Student: The target is a bacterial monooxygenase: MKPVAVVATVVARPGCEAAVEARLRALVAPSRTDKGCIRYVLHKSQDDPRVFVFMEAWESRALLQSHLETEHIAAWRADAPELIESMDVKVLDDIA

The starting nanobody, numbered sequentially along its chain, is: QLQLQESGPGLVKPSETLSLTCTVSGGSVSAPNTYSGWIRQPPGKGLEWIGHIDDKGRTKYEPSLENRVTISVDTSKNQFSLKLSSVTAADTAVYYCARIKTPLGNFHRGQGTLVTVSS

Predicted structure:
Amino acid sequence: MKPVAVVATVVARPGCEAAVEARLRALVAPSRTDKGCIRYVLHKSQDDPRVFVFMEAWESRALLQSHLETEHIAAWRADAPELIESMDVKVLDDIA
Amino acid sequence: QLQLQESGPGLVKPSETLSLTCTVSGGSVSAPNTYSGWIRQPPGKGLEWIGHIDDKGRTKYEPSLENRVTISVDTSKNQFSLKLSSVTAADTAVYYCARIKTPLGNFHRGQGTLVTVSS
Repeated sequence: MKPVAVVATVVARPGCEAAVEARLRALVAPSRTDKGCIRYVLHKSQDDPRVFVFMEAWESRALLQSHLETEHIAAWRADAPELIESMDVKVLDDIA
Repeated sequence: QLQLQESGPGLVKPSETLSLTCTVSGGSVSAPNTYSGWIRQPPGKGLEWIGHIDDKGRTKYEPSLENRVTISVDTSKNQFSLKLSSVTAADTAVYYCARIKTPLGNFHRGQGTLVTVSS
């Protein structure tokens, strides 16, 4: 099993920045208890208040997939279309 | 960068068909594991899901609209479209195209286009 890194970038709709931040903050504690979570840290861009980034690590791609199927992620995905302009998720190998 | 852009008339007469196109750039409209769809926001109301079409051409529509709505794809133009027939003033809304890619849940939405139904 090979660990994976994840970078997830969320862009809030204009005027939805505070609501998005609140929803993303609520994901942190549950996600850190999901099996296989190594790191799960929410960041806010210093340059654009609409931009939020999760920097994550998971013990395997399979455990990342289990995390994506949890109720807390499902709840976020149900609310996200009203609040965000985009979400881009990259799953990465460490190469240096 | 994947981008979605709505196009179509901003004014439609009652009883006619509302027709909108979403042009996809920076990616393929037919990419695997994608759902391409339409949502709208009537004045003073929340977002309403209209329907979507998946990468295999299967459609699903909001039940209250399903007898008036068609979503289709034109792969040669990298576009997908909405047709909503027999419109009334109740169909006035900002219309957005949107795309979700599974299983990671990547999501992109257009900036929206106002369609007014008026004589």

Tutor: All structures and outcomes here are computed predictions, untested by experiment.

Student: The first round makes the binder edit F107M in CDR3. F107 rests against target P81, I84 and E85, and shares a backbone hydrogen bond with M87. What happens?

Tutor: The variant underperforms in silico and has no reliable placement on the target. Flexible methionine probably cannot replace a flat, rigid ring. The starting design remains the incumbent, our best so far.

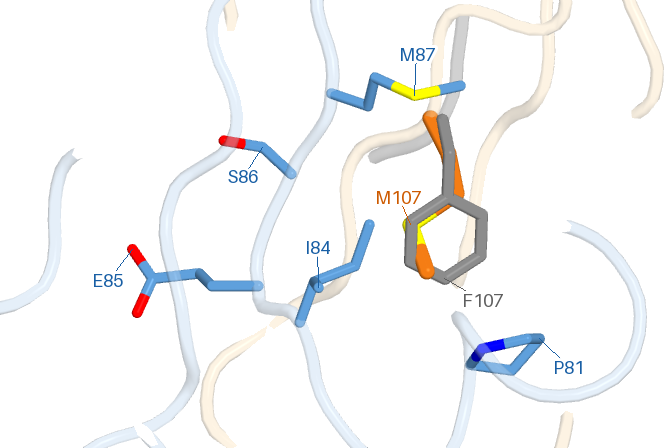
F107M beside target P81, I84 and M87, with the old side chain gray, the new one orange and target residues blue. The close-ups each come from a single predicted structure, whose polar contacts are dashed; the text goes by what most predictions agree on, which may be fewer bonds.

Student: What about L104H with F107L? Binder L104 touches target V89 and V91, and its backbone hydrogen-bonds to R77.

Tutor: The pair is predicted to be harmful. No clear binding mode emerges. Histidine may be too polar for the valines, or leucine may be a poor substitute for the ring.

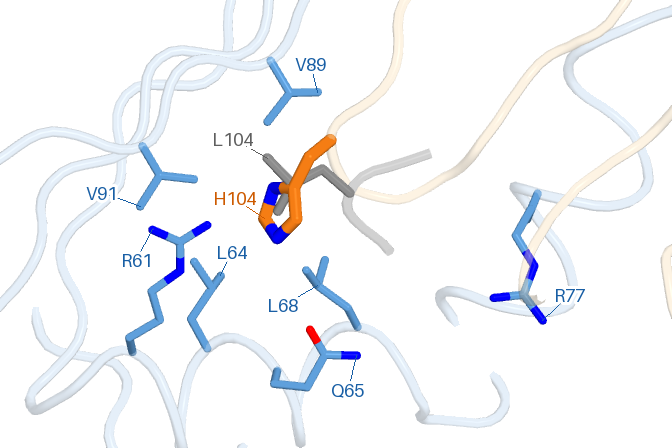
L104H near target R77, V89 and V91.

Student: Next come K56S, K101R, G105F and N106G. Neither lysine has a lasting target contact. G105 grazes target R77 and M87, while N106 touches target D88 and V89 and hydrogen-bonds to the V89 backbone.

Tutor: This set outperforms the start in silico and becomes the incumbent. F105 lies against target R77, A80 and M87, G106 only brushes M87, and S56 and R101 make no steady contact. The new ring plausibly adds buried surface, though no edit can be credited alone.

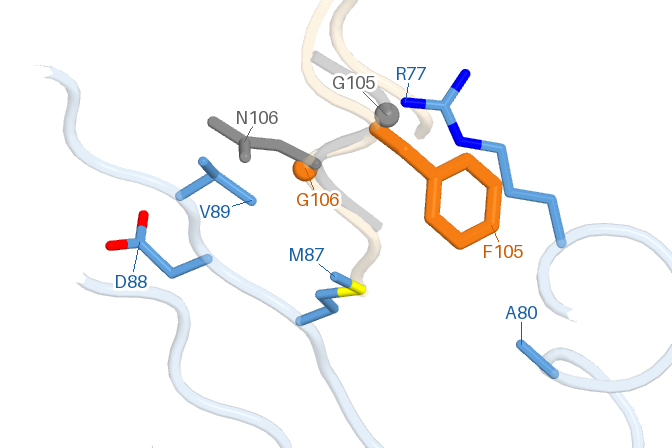
G105F and N106G near target R77, A80, M87 and V89.

Student: And P103D with F105V? The backbone of binder P103 hydrogen-bonds to target R77, which F105 also touches.

Tutor: They are expected to reduce affinity sharply. The complex becomes uncertain, perhaps because the loop loses proline's stiffness or because valine covers less surface.

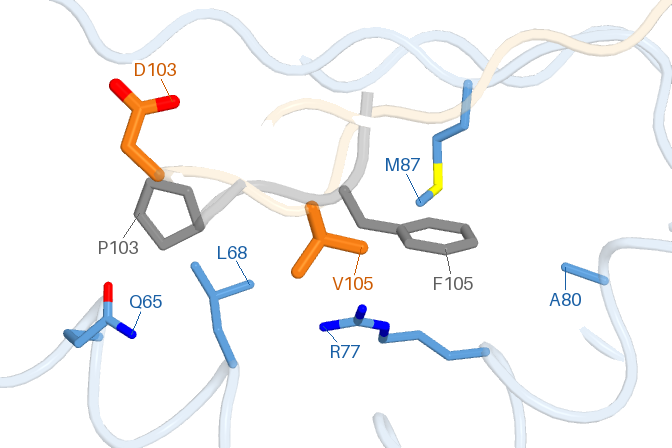
P103D and F105V near target Q65, R77 and M87.

Student: How about R101K with G106S? R101 has no regular partner, and G106 just skims target M87.

Tutor: The pair is predicted to be harmless but no better, so the incumbent stays. S106 hydrogen-bonds to the target's V89 backbone, which may only repay the cost of shedding water. K101 remains unengaged.

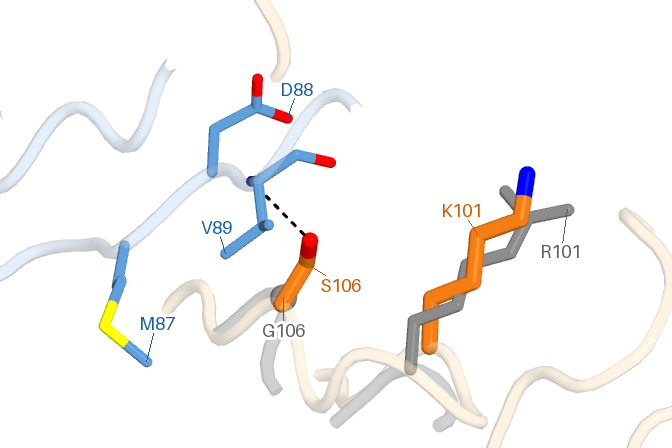
G106S and R101K, with target M87, D88 and V89.

Student: This round combines L104D, F105E, F107L and H108N. The first three replace hydrophobic contacts around target V89, A80 and I84, respectively, and H108 touches target S86.

Tutor: It underperforms badly in silico, with no dependable docking. Placing carboxylates against nonpolar surface is a likely cost, but the edits cannot be separated.

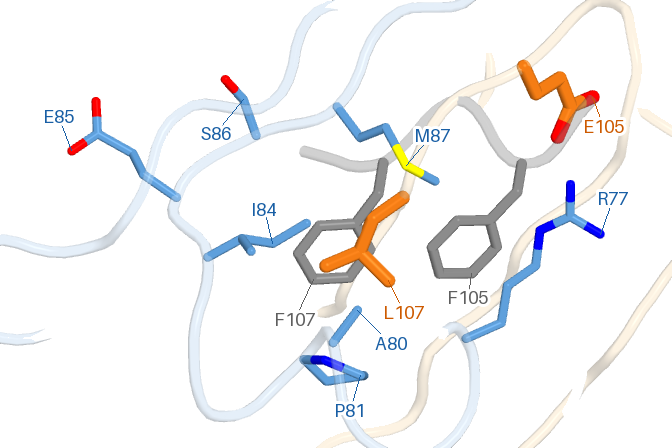
F105E and F107L near target R77, A80, I84 and M87.

Student: What does F105D do alone, replacing the ring on target R77, A80 and M87?

Tutor: It is predicted to be very harmful. The binder finds no convincing position, despite the nearby positive arginine. A short, charged side chain probably cannot cover the alanine, the methionine and the arginine's hydrocarbon stem.

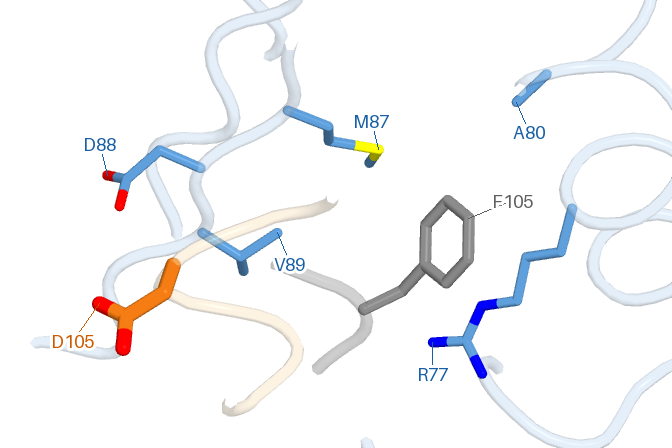
F105D overlaid on the earlier design's pose, near target R77, A80 and M87.

Student: And F107L alone, where the ring meets target P81, I84 and E85?

Tutor: That edit is expected to reduce affinity greatly. No trustworthy interface remains. Leucine is hydrophobic too, so the site seems to need phenylalanine's size and shape. This edit could account for the earlier losses that include it.

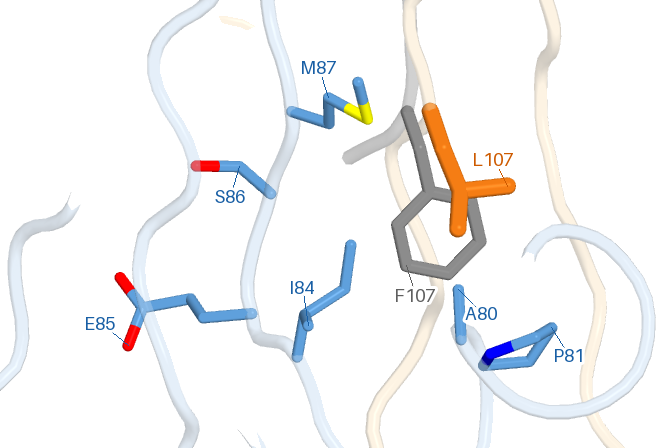
F107L near target P81, I84 and E85.

Student: Next are P103W, F105M, F107Y and H108Q. Among their target partners, P103 and F105 have R77, F107 has I84, and H108 has S86.

Tutor: In silico, the combination underperforms by a wide margin. Its placement is unresolved. Tryptophan's bulk or tyrosine's hydroxyl might crowd the interface, but any of the four could contribute.

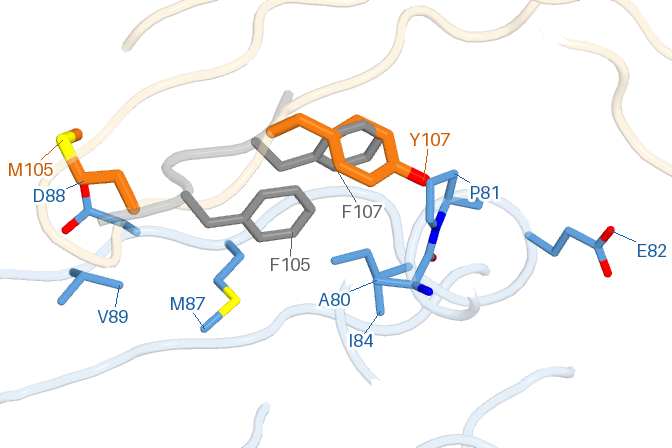
F105M and F107Y overlaid on the earlier design's pose, near target P81, I84 and M87.

Student: What about F105P with F107S, changing the rings beside target A80 and P81?

Tutor: Together they are predicted to be severely harmful. No definite complex forms in the prediction. Both replacements offer less packing surface, and proline may also distort the loop.

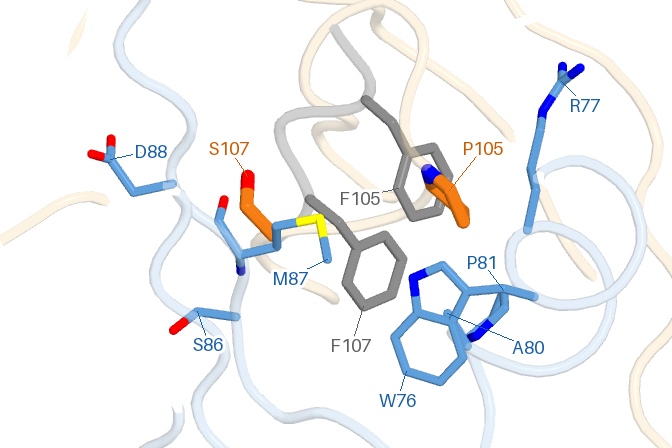
F105P and F107S near target R77, A80, P81 and M87.

Student: And F105S with H108G? The old residues touch the target's R77 patch and S86, respectively.

Tutor: The variant underperforms heavily in silico. Its contacts cannot be assigned reliably. Serine probably leaves the patch uncovered, while glycine may loosen the backbone.

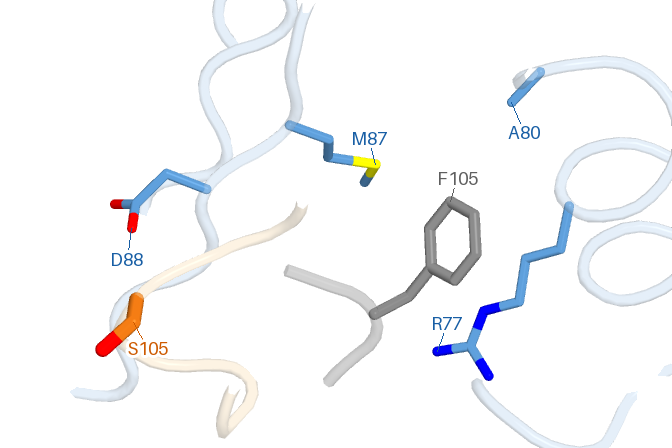
F105S overlaid on the earlier design's pose, near target R77, A80 and M87.

Student: Now F105Y with F107L, where F105 meets target R77, A80 and M87, and F107 meets P81, I84 and E85?

Tutor: The pair is expected to reduce affinity steeply. The binding geometry is again doubtful. Since F107L alone does comparable damage, this says little about tyrosine.

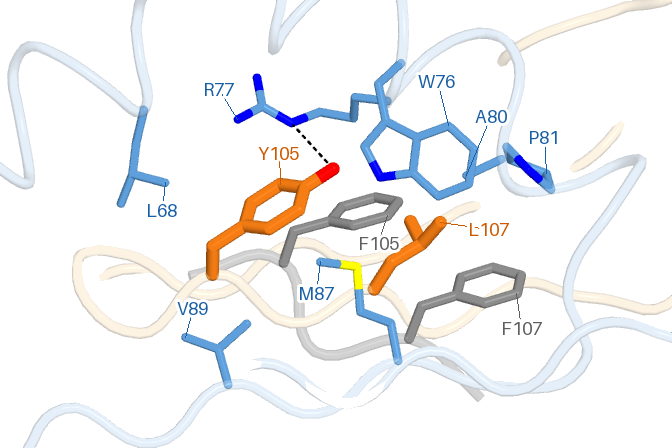
F105Y and F107L near target R77, A80, P81 and M87.

Student: What does G106N do? The glycine makes only glancing contact with target M87.

Tutor: It is predicted to be helpful and joins the incumbent. The restored asparagine touches target V89 and hydrogen-bonds to its backbone, although binder L47 loses contact with target P81. Serine also bonds there without a gain, alongside R101K, so asparagine's extra packing may matter.

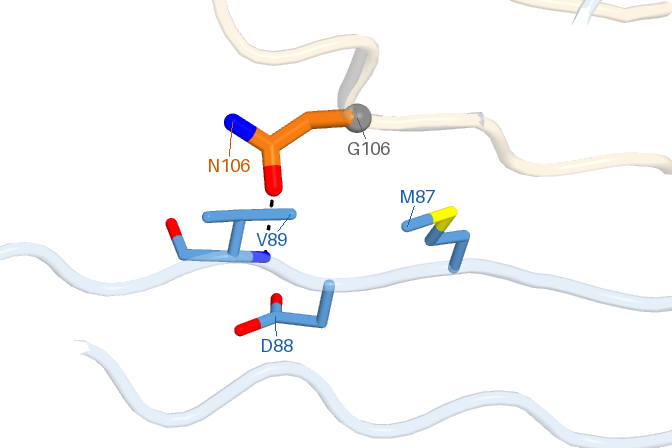
G106N near target M87, D88 and V89.

Student: Next is R101K with F105Y. R101 still has no steady partner, and F105 still lies on target R77, A80 and M87.

Tutor: These edits are expected to enhance affinity, and both carry forward. Y105 rests against target E69 and R77 and hydrogen-bonds to E69. Binder P103 switches its backbone bond from target R77 to Q65, L47 regains target P81, and N106 adds target D88. K101 makes no steady contact, so the hydroxyl is the likelier cause, though it is not isolated.

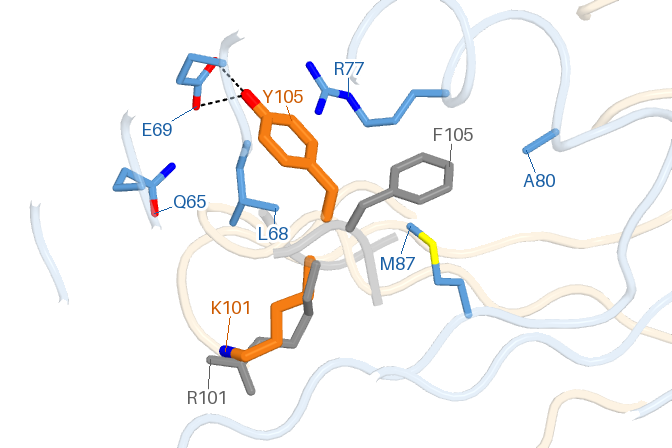
F105Y and R101K, with target Q65, E69 and R77.

Student: How about Y35E, S36W, S56K and Y105F? Of the old residues, only Y105 consistently touches the target, at E69 and R77.

Tutor: This set underperforms the incumbent greatly in silico. F105 loses target E69 and sits on R77, A80, P81 and M87. The binder's P103 and L104 backbones bond to target R77, while the Q65 bond and the H108 contact with S86 disappear. The other edited positions stay unengaged. Losing the hydroxyl may hurt, but the CDR1 edits at 35 and 36 could also disturb the nanobody's fold.

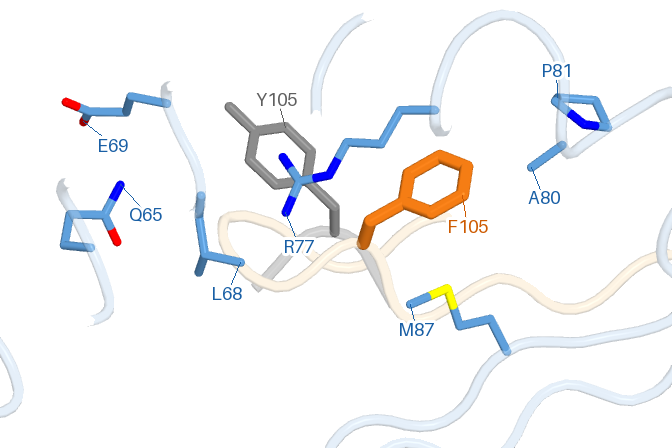
Y105F near target E69, R77, A80 and M87.

Student: And P103V, L104I, Y105K and H108T? On the target, P103 bonds to Q65, L104 touches V89 and V91, Y105 meets E69 and R77, and H108 touches S86.

Tutor: The combination is predicted to be highly harmful. It yields no credible arrangement. Lysine could pair with target E69 but might be repelled by R77, and three beta-branched residues may strain the loop.

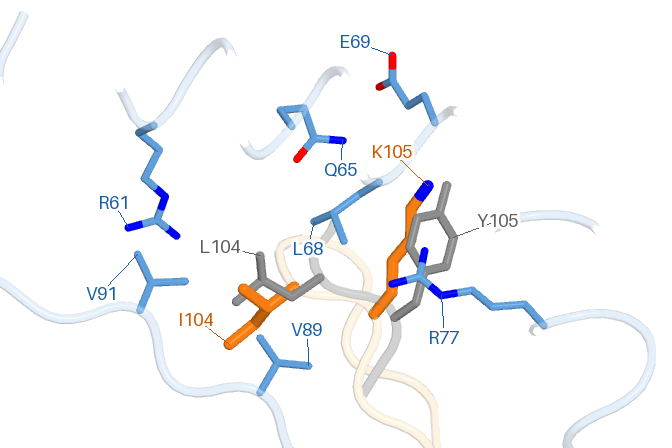
Y105K and L104I near target E69, R77, V89 and V91.

Student: What about F107H? F107 now contacts target P81, I84, E85 and S86, with its backbone bonded to M87.

Tutor: It is expected to reduce affinity substantially. H107 keeps the backbone bond but packs only against I84. A smaller, polar ring apparently fills this site poorly.

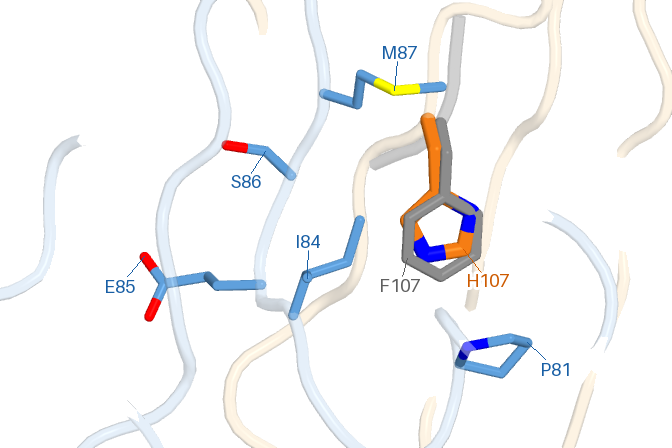
F107H near target P81, I84, E85, S86 and M87.

Student: And Y105I, replacing the tyrosine that bonds to target E69 and leans on R77?

Tutor: It underperforms markedly in silico. I105 retains only R77, and binder P103 loses its bond to target Q65. Isoleucine has no hydroxyl and probably lacks the reach to bridge E69 and R77.

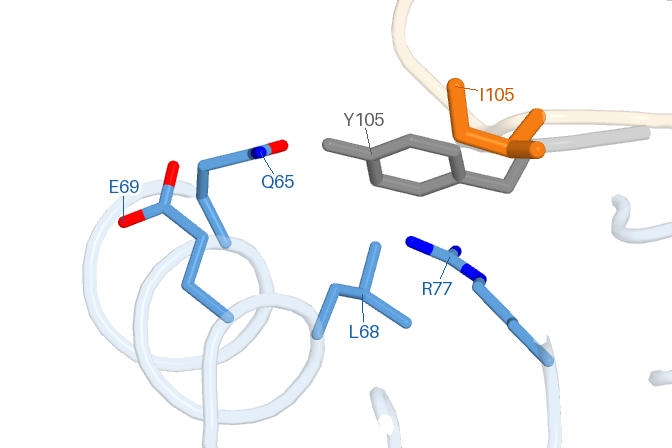
Y105I near target Q65, E69 and R77.

Student: Which design is best overall?

Tutor: The incumbent from the R101K and F105Y round, which far outperforms the start in silico and has a confidently modelled interface. Positions 101 and 106 are back to their original residues, leaving only K56S and G105Y: QLQLQESGPGLVKPSETLSLTCTVSGGSVSAPNTYSGWIRQPPGKGLEWIGHIDDSGRTKYEPSLENRVTISVDTSKNQFSLKLSSVTAADTAVYYCARIKTPLYNFHRGQGTLVTVSS

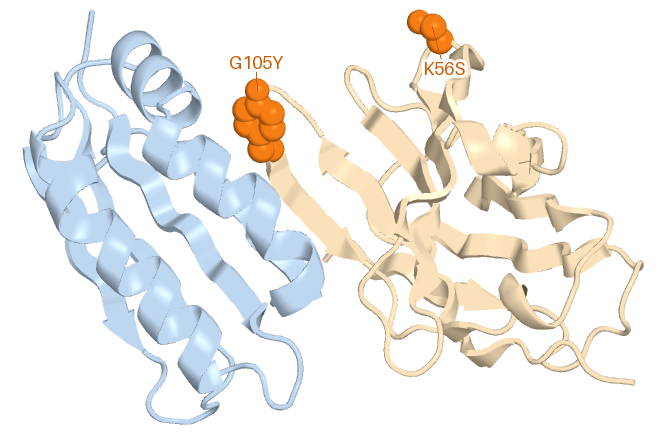
The final complex, with the target pale blue, the binder pale orange and the K56S and G105Y side chains as orange spheres.

Student: So what does this target want from a binder?

Tutor: The predictions favor a CDR3 that hydrogen-bonds along the target strand from E85 to V89 and sets aromatic rings against the neighboring helices. They favor phenylalanine at binder position 107, against target P81 and I84, and tyrosine at 105, spanning target E69 and R77. Asparagine at 106 suits the target's V89 backbone.

The best design also keeps P103 bonded to target Q65, hydrophobic L104 on V89 and V91, and H108 on S86, though these positions are only edited in combination. In the framework, L47 touches target P81 and E82, and R109 bonds to the P81 and E85 backbones despite the like charge of target R13 nearby. Neither framework residue is varied.

The predictions argue against methionine, leucine or histidine at 107, and against aspartate or isoleucine at 105. At both sites, hydrophobicity alone appears insufficient without a ring of suitable size and polarity.